# Redesigning a minibinder against a Rhizorhabdus monooxygenase

The surface covered by this binder belongs to an antibiotic biosynthesis monooxygenase from Rhizorhabdus. It combines a helical flank, a loop and several strands, with greasy side chains lying among charged ones.

Target sequence: MVYVVAELSVRPGTEAEFEAVAAELMQEVRAREPEVQLYQFTKIRGRDGVYRVIERYASEAALEKHMAEPHLRAAMEKMGPLLAARPQLEKCDPVGVA

Starting binder, 84 residues: MLSREERIERAKKKVRRKLKEAFGGRLSEEELERKVDLLAKLGVDMKHEFIYEYNFRLILPPELARRLAEEIHEEYERNKRAAQ

The binder met this surface mainly through its second and third helices and the loop between them. Each step mutated the current lead, initially the starting binder, and was compared with it. All structures and binding effects described here were computed, not measured.

## 1. Arg57Ser

Predicted binding for the Arg57Ser variant was stronger than for the starting binder. In the third helix, Arg57 had rested against target Leu89 and hydrogen-bonded to its backbone. Serine kept only the packing. Losing a bond does not explain a gain, though a short side chain may have been cheaper to immobilize. This variant became the current lead.

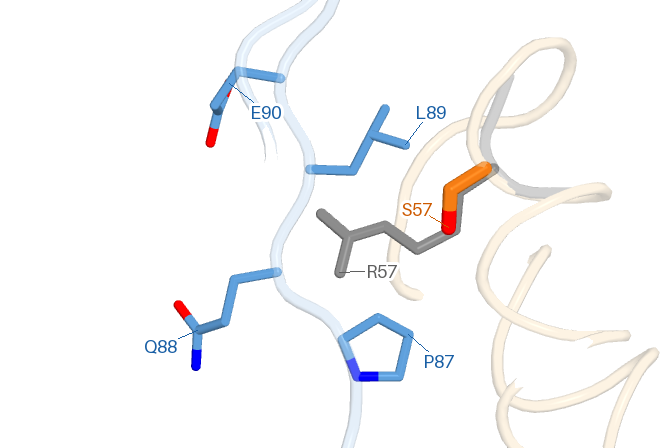
Arg57Ser near target Leu89, with the old side chain gray, the new one orange and target residues blue. Throughout, dashed lines are the polar contacts of just the one model drawn; the text goes by what most predictions agree on, which may be fewer bonds.

## 2. Met46His

With Met46His, the complex was predicted to form about as readily as before. Both methionine and histidine lay against target Arg73 and Met76, suggesting that this loop position could accept either a flexible chain or a polar ring. The lead was unchanged.

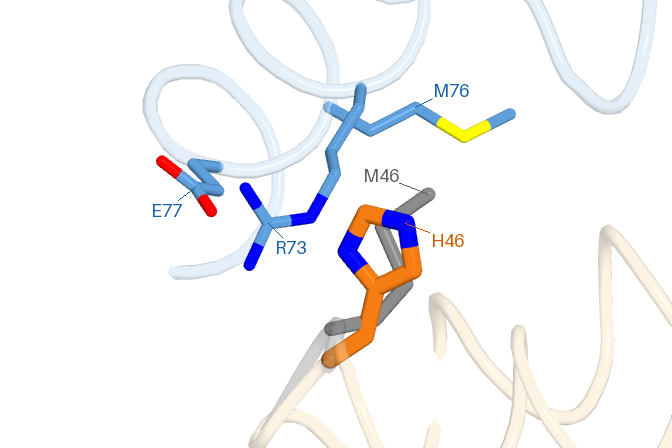
Met46His beside target Arg73, Met76 and Glu77.

## 3. Phe50Gly/Ile51Asn/Asn79Arg/Ala83Lys

Introducing Phe50Gly/Ile51Asn/Asn79Arg/Ala83Lys sharply lowered predicted affinity. In the third helix, Phe50 had covered target Leu83, Ala85, Arg86 and Pro87, whereas glycine only grazed Pro87. Asn51 kept isoleucine's contact with target Met76, lost Gly80, and hydrogen-bonded to Glu77 and the Met76 backbone. Binder positions 79 and 83 made no lasting contact in either form. Lost hydrophobic packing was a plausible cause, although no mutation was isolated. The set was discarded.

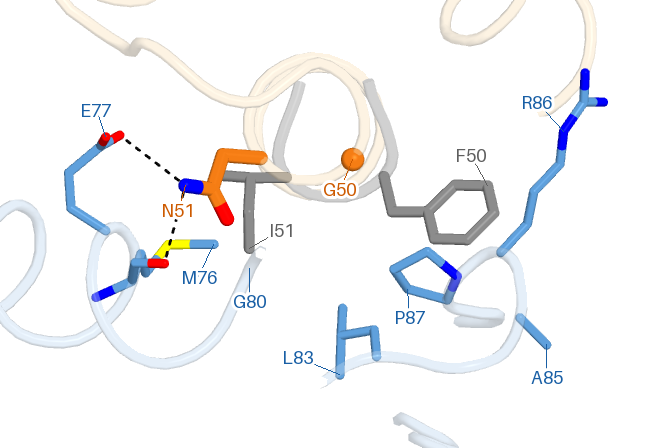
Phe50Gly and Ile51Asn with target Met76, Glu77, Gly80 and the Leu83 to Pro87 loop.

## 4. Asn55Leu

The Asn55Leu variant and the current lead were predicted to bind about equally. Asparagine, in the third helix, had leaned on target Met76, while leucine only brushed Met67 and Leu72. The added hydrophobic surface apparently found little to bury itself against, and the lead stayed.

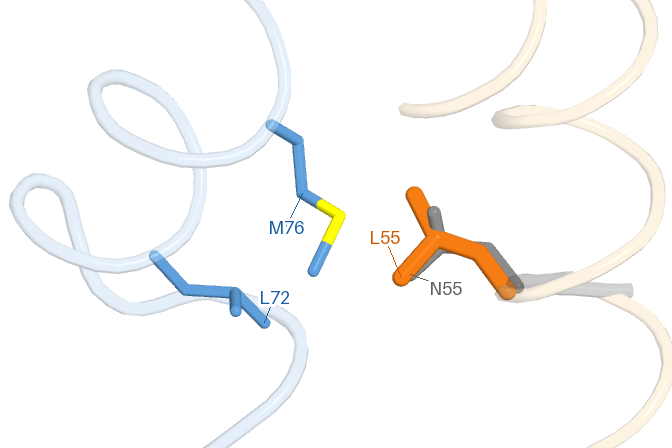
Asn55Leu near target Leu72 and Met76.

## 5. His48Gly

The His48Gly change decreased the binder's predicted affinity. From the connecting loop, His48 had sat against target Gly80 and hydrogen-bonded to its backbone; glycine made no steady contact. A target glycine leaves its backbone accessible, and histidine probably made good use of that opening. His48 was retained.

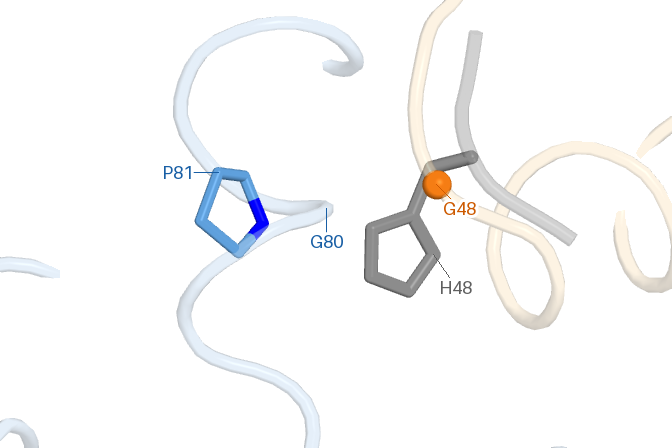
His48Gly opposite target Gly80 and Pro81.

## 6. Asp45Trp/Glu49Asp

The binder was modified by Asp45Trp/Glu49Asp, and its computed affinity fell steeply. At the end of the second helix, tryptophan still touched target Arg73 but could not replace aspartate's salt bridge. In the third helix, shortening Glu49 to aspartate broke a salt bridge to target Arg86. Either lost charge pair, or the bulky tryptophan, could have contributed. Neither mutation was kept.

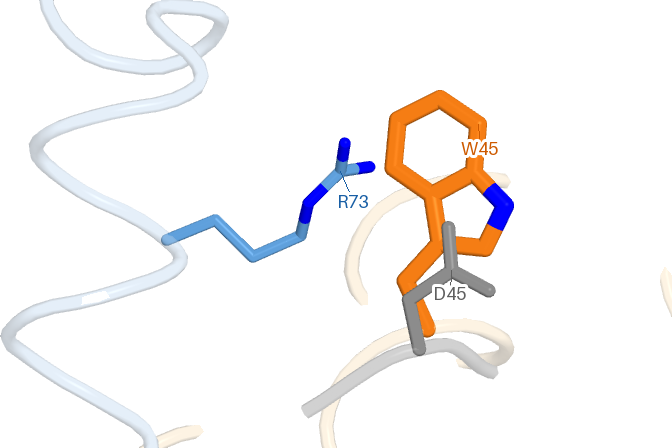
Asp45Trp beside target Arg73.

## 7. Met46His/Glu49Val/Asn55Leu/Pro62Ser

Modelled binding for Met46His/Glu49Val/Asn55Leu/Pro62Ser was stronger than for the current lead. His46 kept its hold on target Arg73 and Met76, and Leu55 again traded Met76 for glancing contacts with Met67 and Leu72. Val49 gave up the bridge to target Arg86, while position 62, in the fourth helix, had no steady contact before or after. Binder Leu38 also lost touch with target Ala68.

These contacts did not explain the gain. Met46His and Asn55Leu had each been neutral alone, which pointed to the other mutations or to the combination. The Glu49 bridge was dispensable here, casting more suspicion on Asp45Trp in step 6. All four mutations entered the lead.

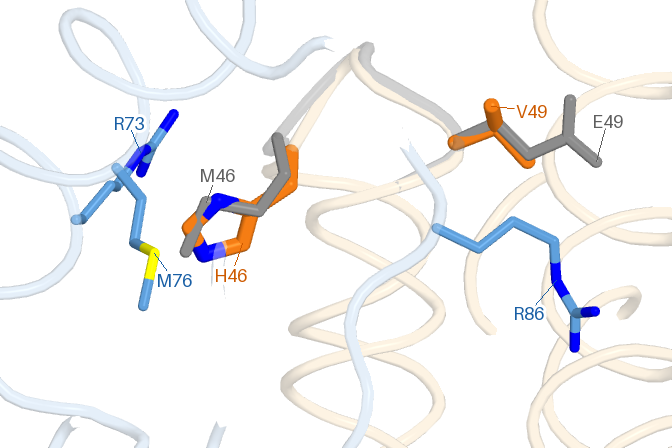
Met46His and Glu49Val with target Arg73, Met76 and Arg86.

## 8. Lys35Leu/Leu38Val/Leu42Glu/Phe50Asn

After Lys35Leu/Leu38Val/Leu42Glu/Phe50Asn, the complex was expected to form far less readily. No reliable binding arrangement emerged, so only the old contacts could be read. Along the second helix, Lys35 had paired with target Glu64, Leu38 had packed against Glu64 and Met67, and Leu42 against Met67. Phe50 had covered the target loop. Removing a charge pair while shrinking or polarizing hydrophobic residues probably undermined both patches, and the variant was dropped.

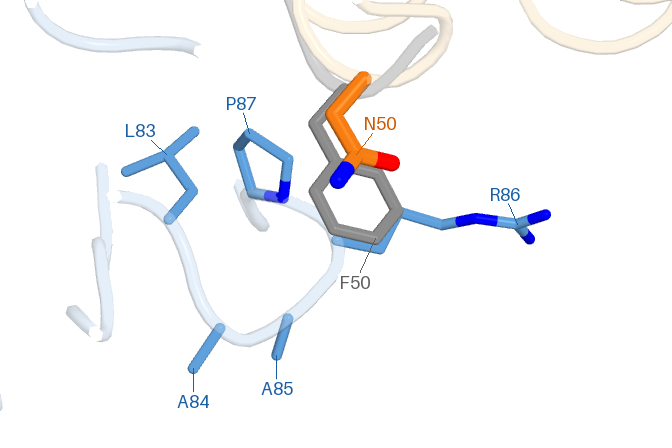
Phe50Asn and the target loop from Leu83 to Pro87.

## 9. Lys47Gln/Leu58Ile

Introducing Lys47Gln/Leu58Ile lowered predicted affinity. Glutamine lost the faint contact that loop residue Lys47 had made with target Glu77. In the third helix, Ile58 preserved leucine's packing on target Leu63, Met67 and Leu89 and its backbone hydrogen bond to Lys91, but no longer reached Val4. Isoleucine branches closer to the backbone and may have filled this pocket less well, though Lys47Gln could also have mattered. The lead stood.

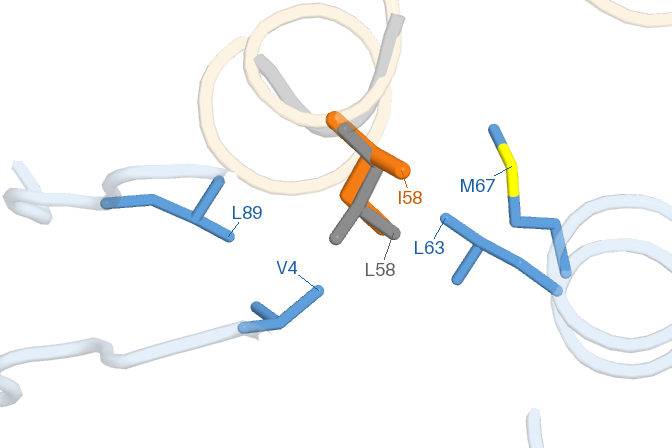
Leu58Ile among target Val4, Leu63, Met67 and Leu89.

## 10. Arg7Gln/Tyr52Lys

The Arg7Gln/Tyr52Lys variant was predicted to bind more tightly than the current lead. Neither position 7, in the first helix, nor position 52, in the third, steadily touched the target before or after. The contacts therefore offered no explanation, although an effect on the binder's own fold was possible. Both mutations were carried forward.

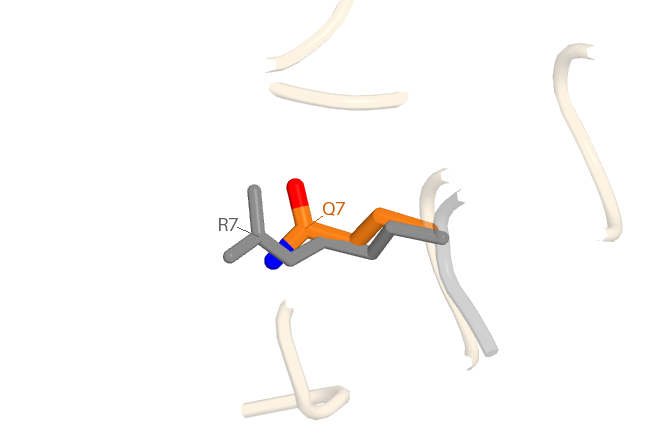
Arg7Gln, with no target residue close enough to be drawn.

## 11. Phe50Tyr/Leu55Tyr

The Phe50Tyr/Leu55Tyr change greatly decreased modelled affinity. Tyr50 covered the same target loop residues as phenylalanine, and Tyr55 pressed against target Met67 and Leu72, which leucine had only skimmed. Elsewhere, binder His48 gained contact with target Pro81, and binder Ser62 hydrogen-bonded to target Glu90. However, binder His46, Glu53 and Tyr54 lost their packing on target Met76, Pro87 and Ala6, respectively. The extra bulk may have shifted the binder out of its seat, so new contacts need not mean a better fit. The pair was set aside.

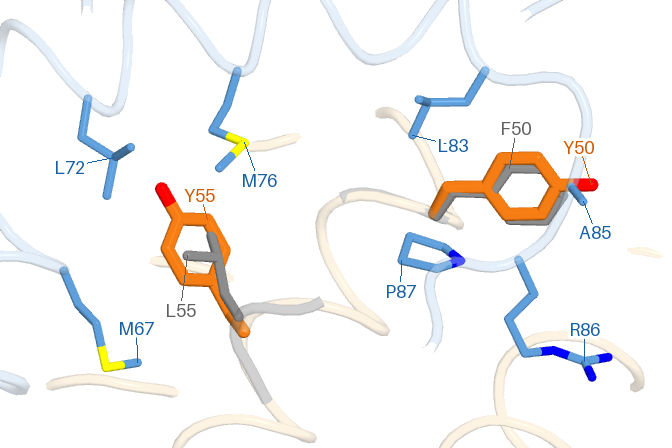
Phe50Tyr and Leu55Tyr with target Met67, Leu72, Met76 and the Leu83 to Pro87 loop.

## 12. Arg66Phe

With Arg66Phe, the binder's predicted affinity held about steady. Arg66, in the fourth helix, had lain against target Arg86 despite their like charges. Phenylalanine kept the contact without the charge, suggesting that any repulsion had cost little. The lead kept arginine.

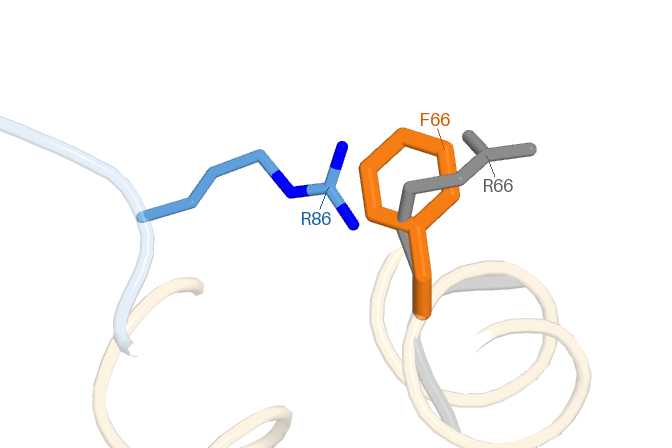
Arg66Phe next to target Arg86.

## 13. Leu38Phe/Arg66Phe

Computed binding for Leu38Phe/Arg66Phe was roughly level with the current lead. Phe38 packed against target Glu64 and Met67 as leucine had, and Phe66 again met target Arg86. Since Arg66Phe alone had been neutral, position 38 seemed to tolerate a larger hydrophobic group without profiting from it. Neither mutation was adopted.

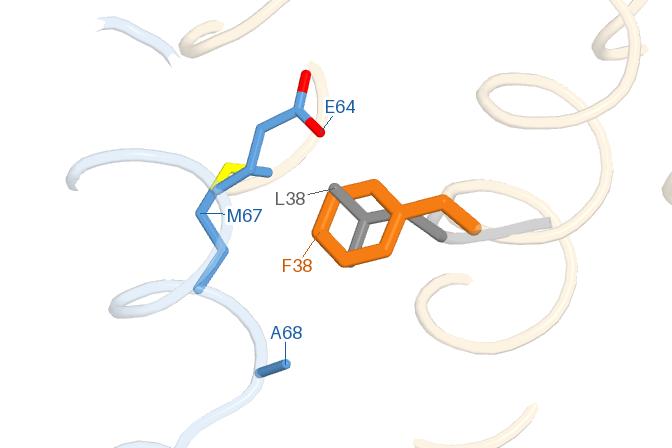
Leu38Phe against target Glu64, Met67 and Ala68.

## 14. Leu39Val/Leu42Phe/His48Leu/Leu58Ile

With Leu39Val/Leu42Phe/His48Leu/Leu58Ile, the complex was predicted to form much less readily, and the binder could not be placed with confidence. In the lead, Leu39 had grazed target Met67, Leu42 had packed against it, His48 had bonded to the target Gly80 backbone, and Leu58 had filled the pocket by target Val4. Leucine cannot supply histidine's side-chain hydrogen bond, and Leu58Ile had already appeared in a setback, but blame could not be apportioned. The lead was unchanged.

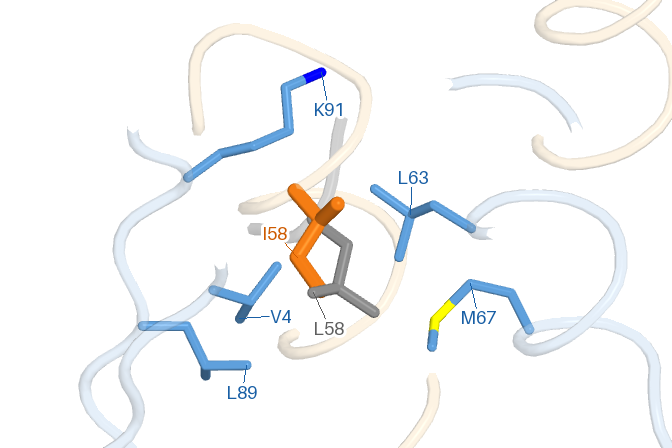
Leu58Ile with target Val4, Leu63, Met67, Leu89 and Lys91.

## 15. Lys35Arg

Introducing Lys35Arg left predicted affinity about the same. Arginine kept lysine's salt bridge to target Glu64 and added one to Glu60, while binder Ile59 lost contact with Glu64. The changes may have offset each other, or the added bridge may have been worth little in water. Lysine stayed.

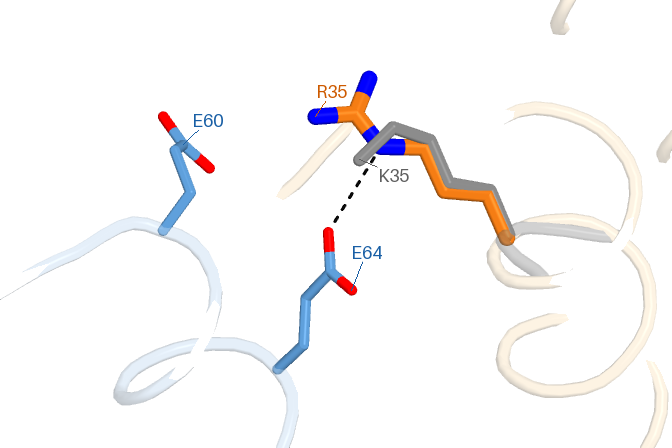
Lys35Arg facing target Glu60 and Glu64.

## 16. Leu42Lys/Tyr54Ala/Ser57Thr/Leu58Ile

The Leu42Lys/Tyr54Ala/Ser57Thr/Leu58Ile variant was predicted to bind far more weakly than the current lead, and it gave no dependable model of the complex. Tyr54 had nestled among target Ala6, Leu8, Met76, Pro87 and Leu89 and hydrogen-bonded to Glu55, a role alanine is too small to fill. The other mutations put a charge where Leu42 had met target Met67 and altered Ser57 and Leu58, both neighbors of target Leu89. Damage to this hydrophobic center was the likely cause, though no single mutation could be blamed. The variant was discarded.

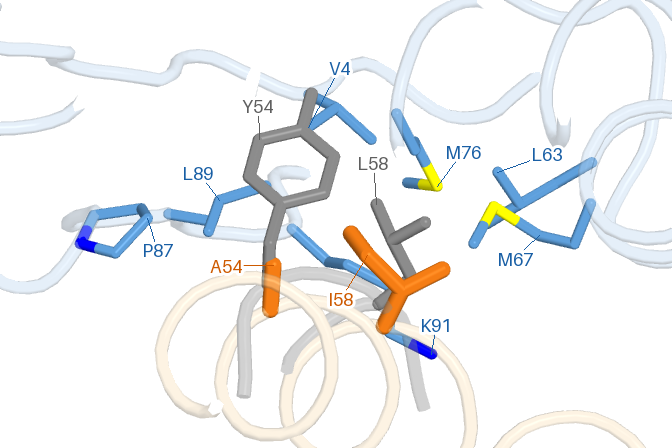
Tyr54Ala and Leu58Ile with target Val4, Leu63, Met67, Met76, Pro87, Leu89 and Lys91.

## What this target wants from a binder

The best design was the lead from step 10, carrying Arg7Gln/Met46His/Glu49Val/Tyr52Lys/Asn55Leu/Arg57Ser/Pro62Ser. Its interface was modelled with confidence, and its predicted binding was far better than the starting binder's.

Final sequence: MLSREEQIERAKKKVRRKLKEAFGGRLSEEELERKVDLLAKLGVDHKHVFIKEYLFSLILPSELARRLAEEIHEEYERNKRAAQ

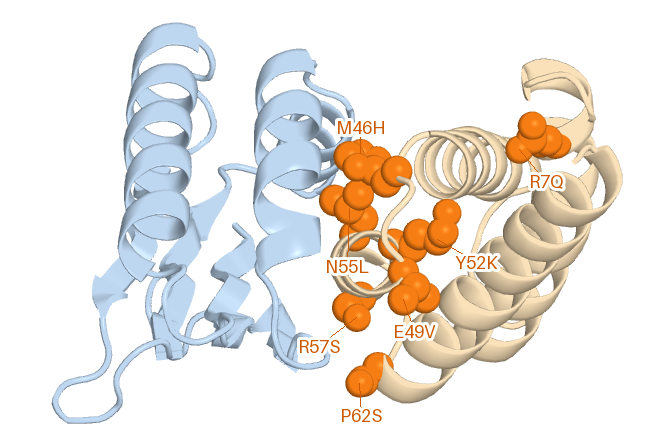
The final complex, with the target pale blue, the binder pale orange and side chains that differ from the start as orange spheres.

The predictions favored a hydrophobic center on the binder's third helix: phenylalanine at 50 over the target loop, isoleucine at 51 against target Met76, tyrosine at 54 reaching the strands and target Glu55, and leucine at 58 reaching target Val4. Binder Leu42, Ile59 and leucine or phenylalanine at 38 covered target Met67. Support for these choices came mostly from contacts and combined mutations.

Around that center, the models favored histidine at 48 for the target Gly80 backbone and serine over arginine at 57, both tested singly. The best design also kept lysine at 35 opposite target Glu64, where arginine served equally, and acidic Asp45 and Glu53 opposite target Arg73 and Arg86. Positions 46 and 66 tolerated the alternatives tried.

The predictions argued against removing the His48 side chain, and against combinations that shrank the central hydrophobic residues, put a charge at 42, placed tryptophan at 45, used isoleucine at 58 or introduced tyrosines at both 50 and 55. Extra contacts alone were a poor guide to predicted affinity.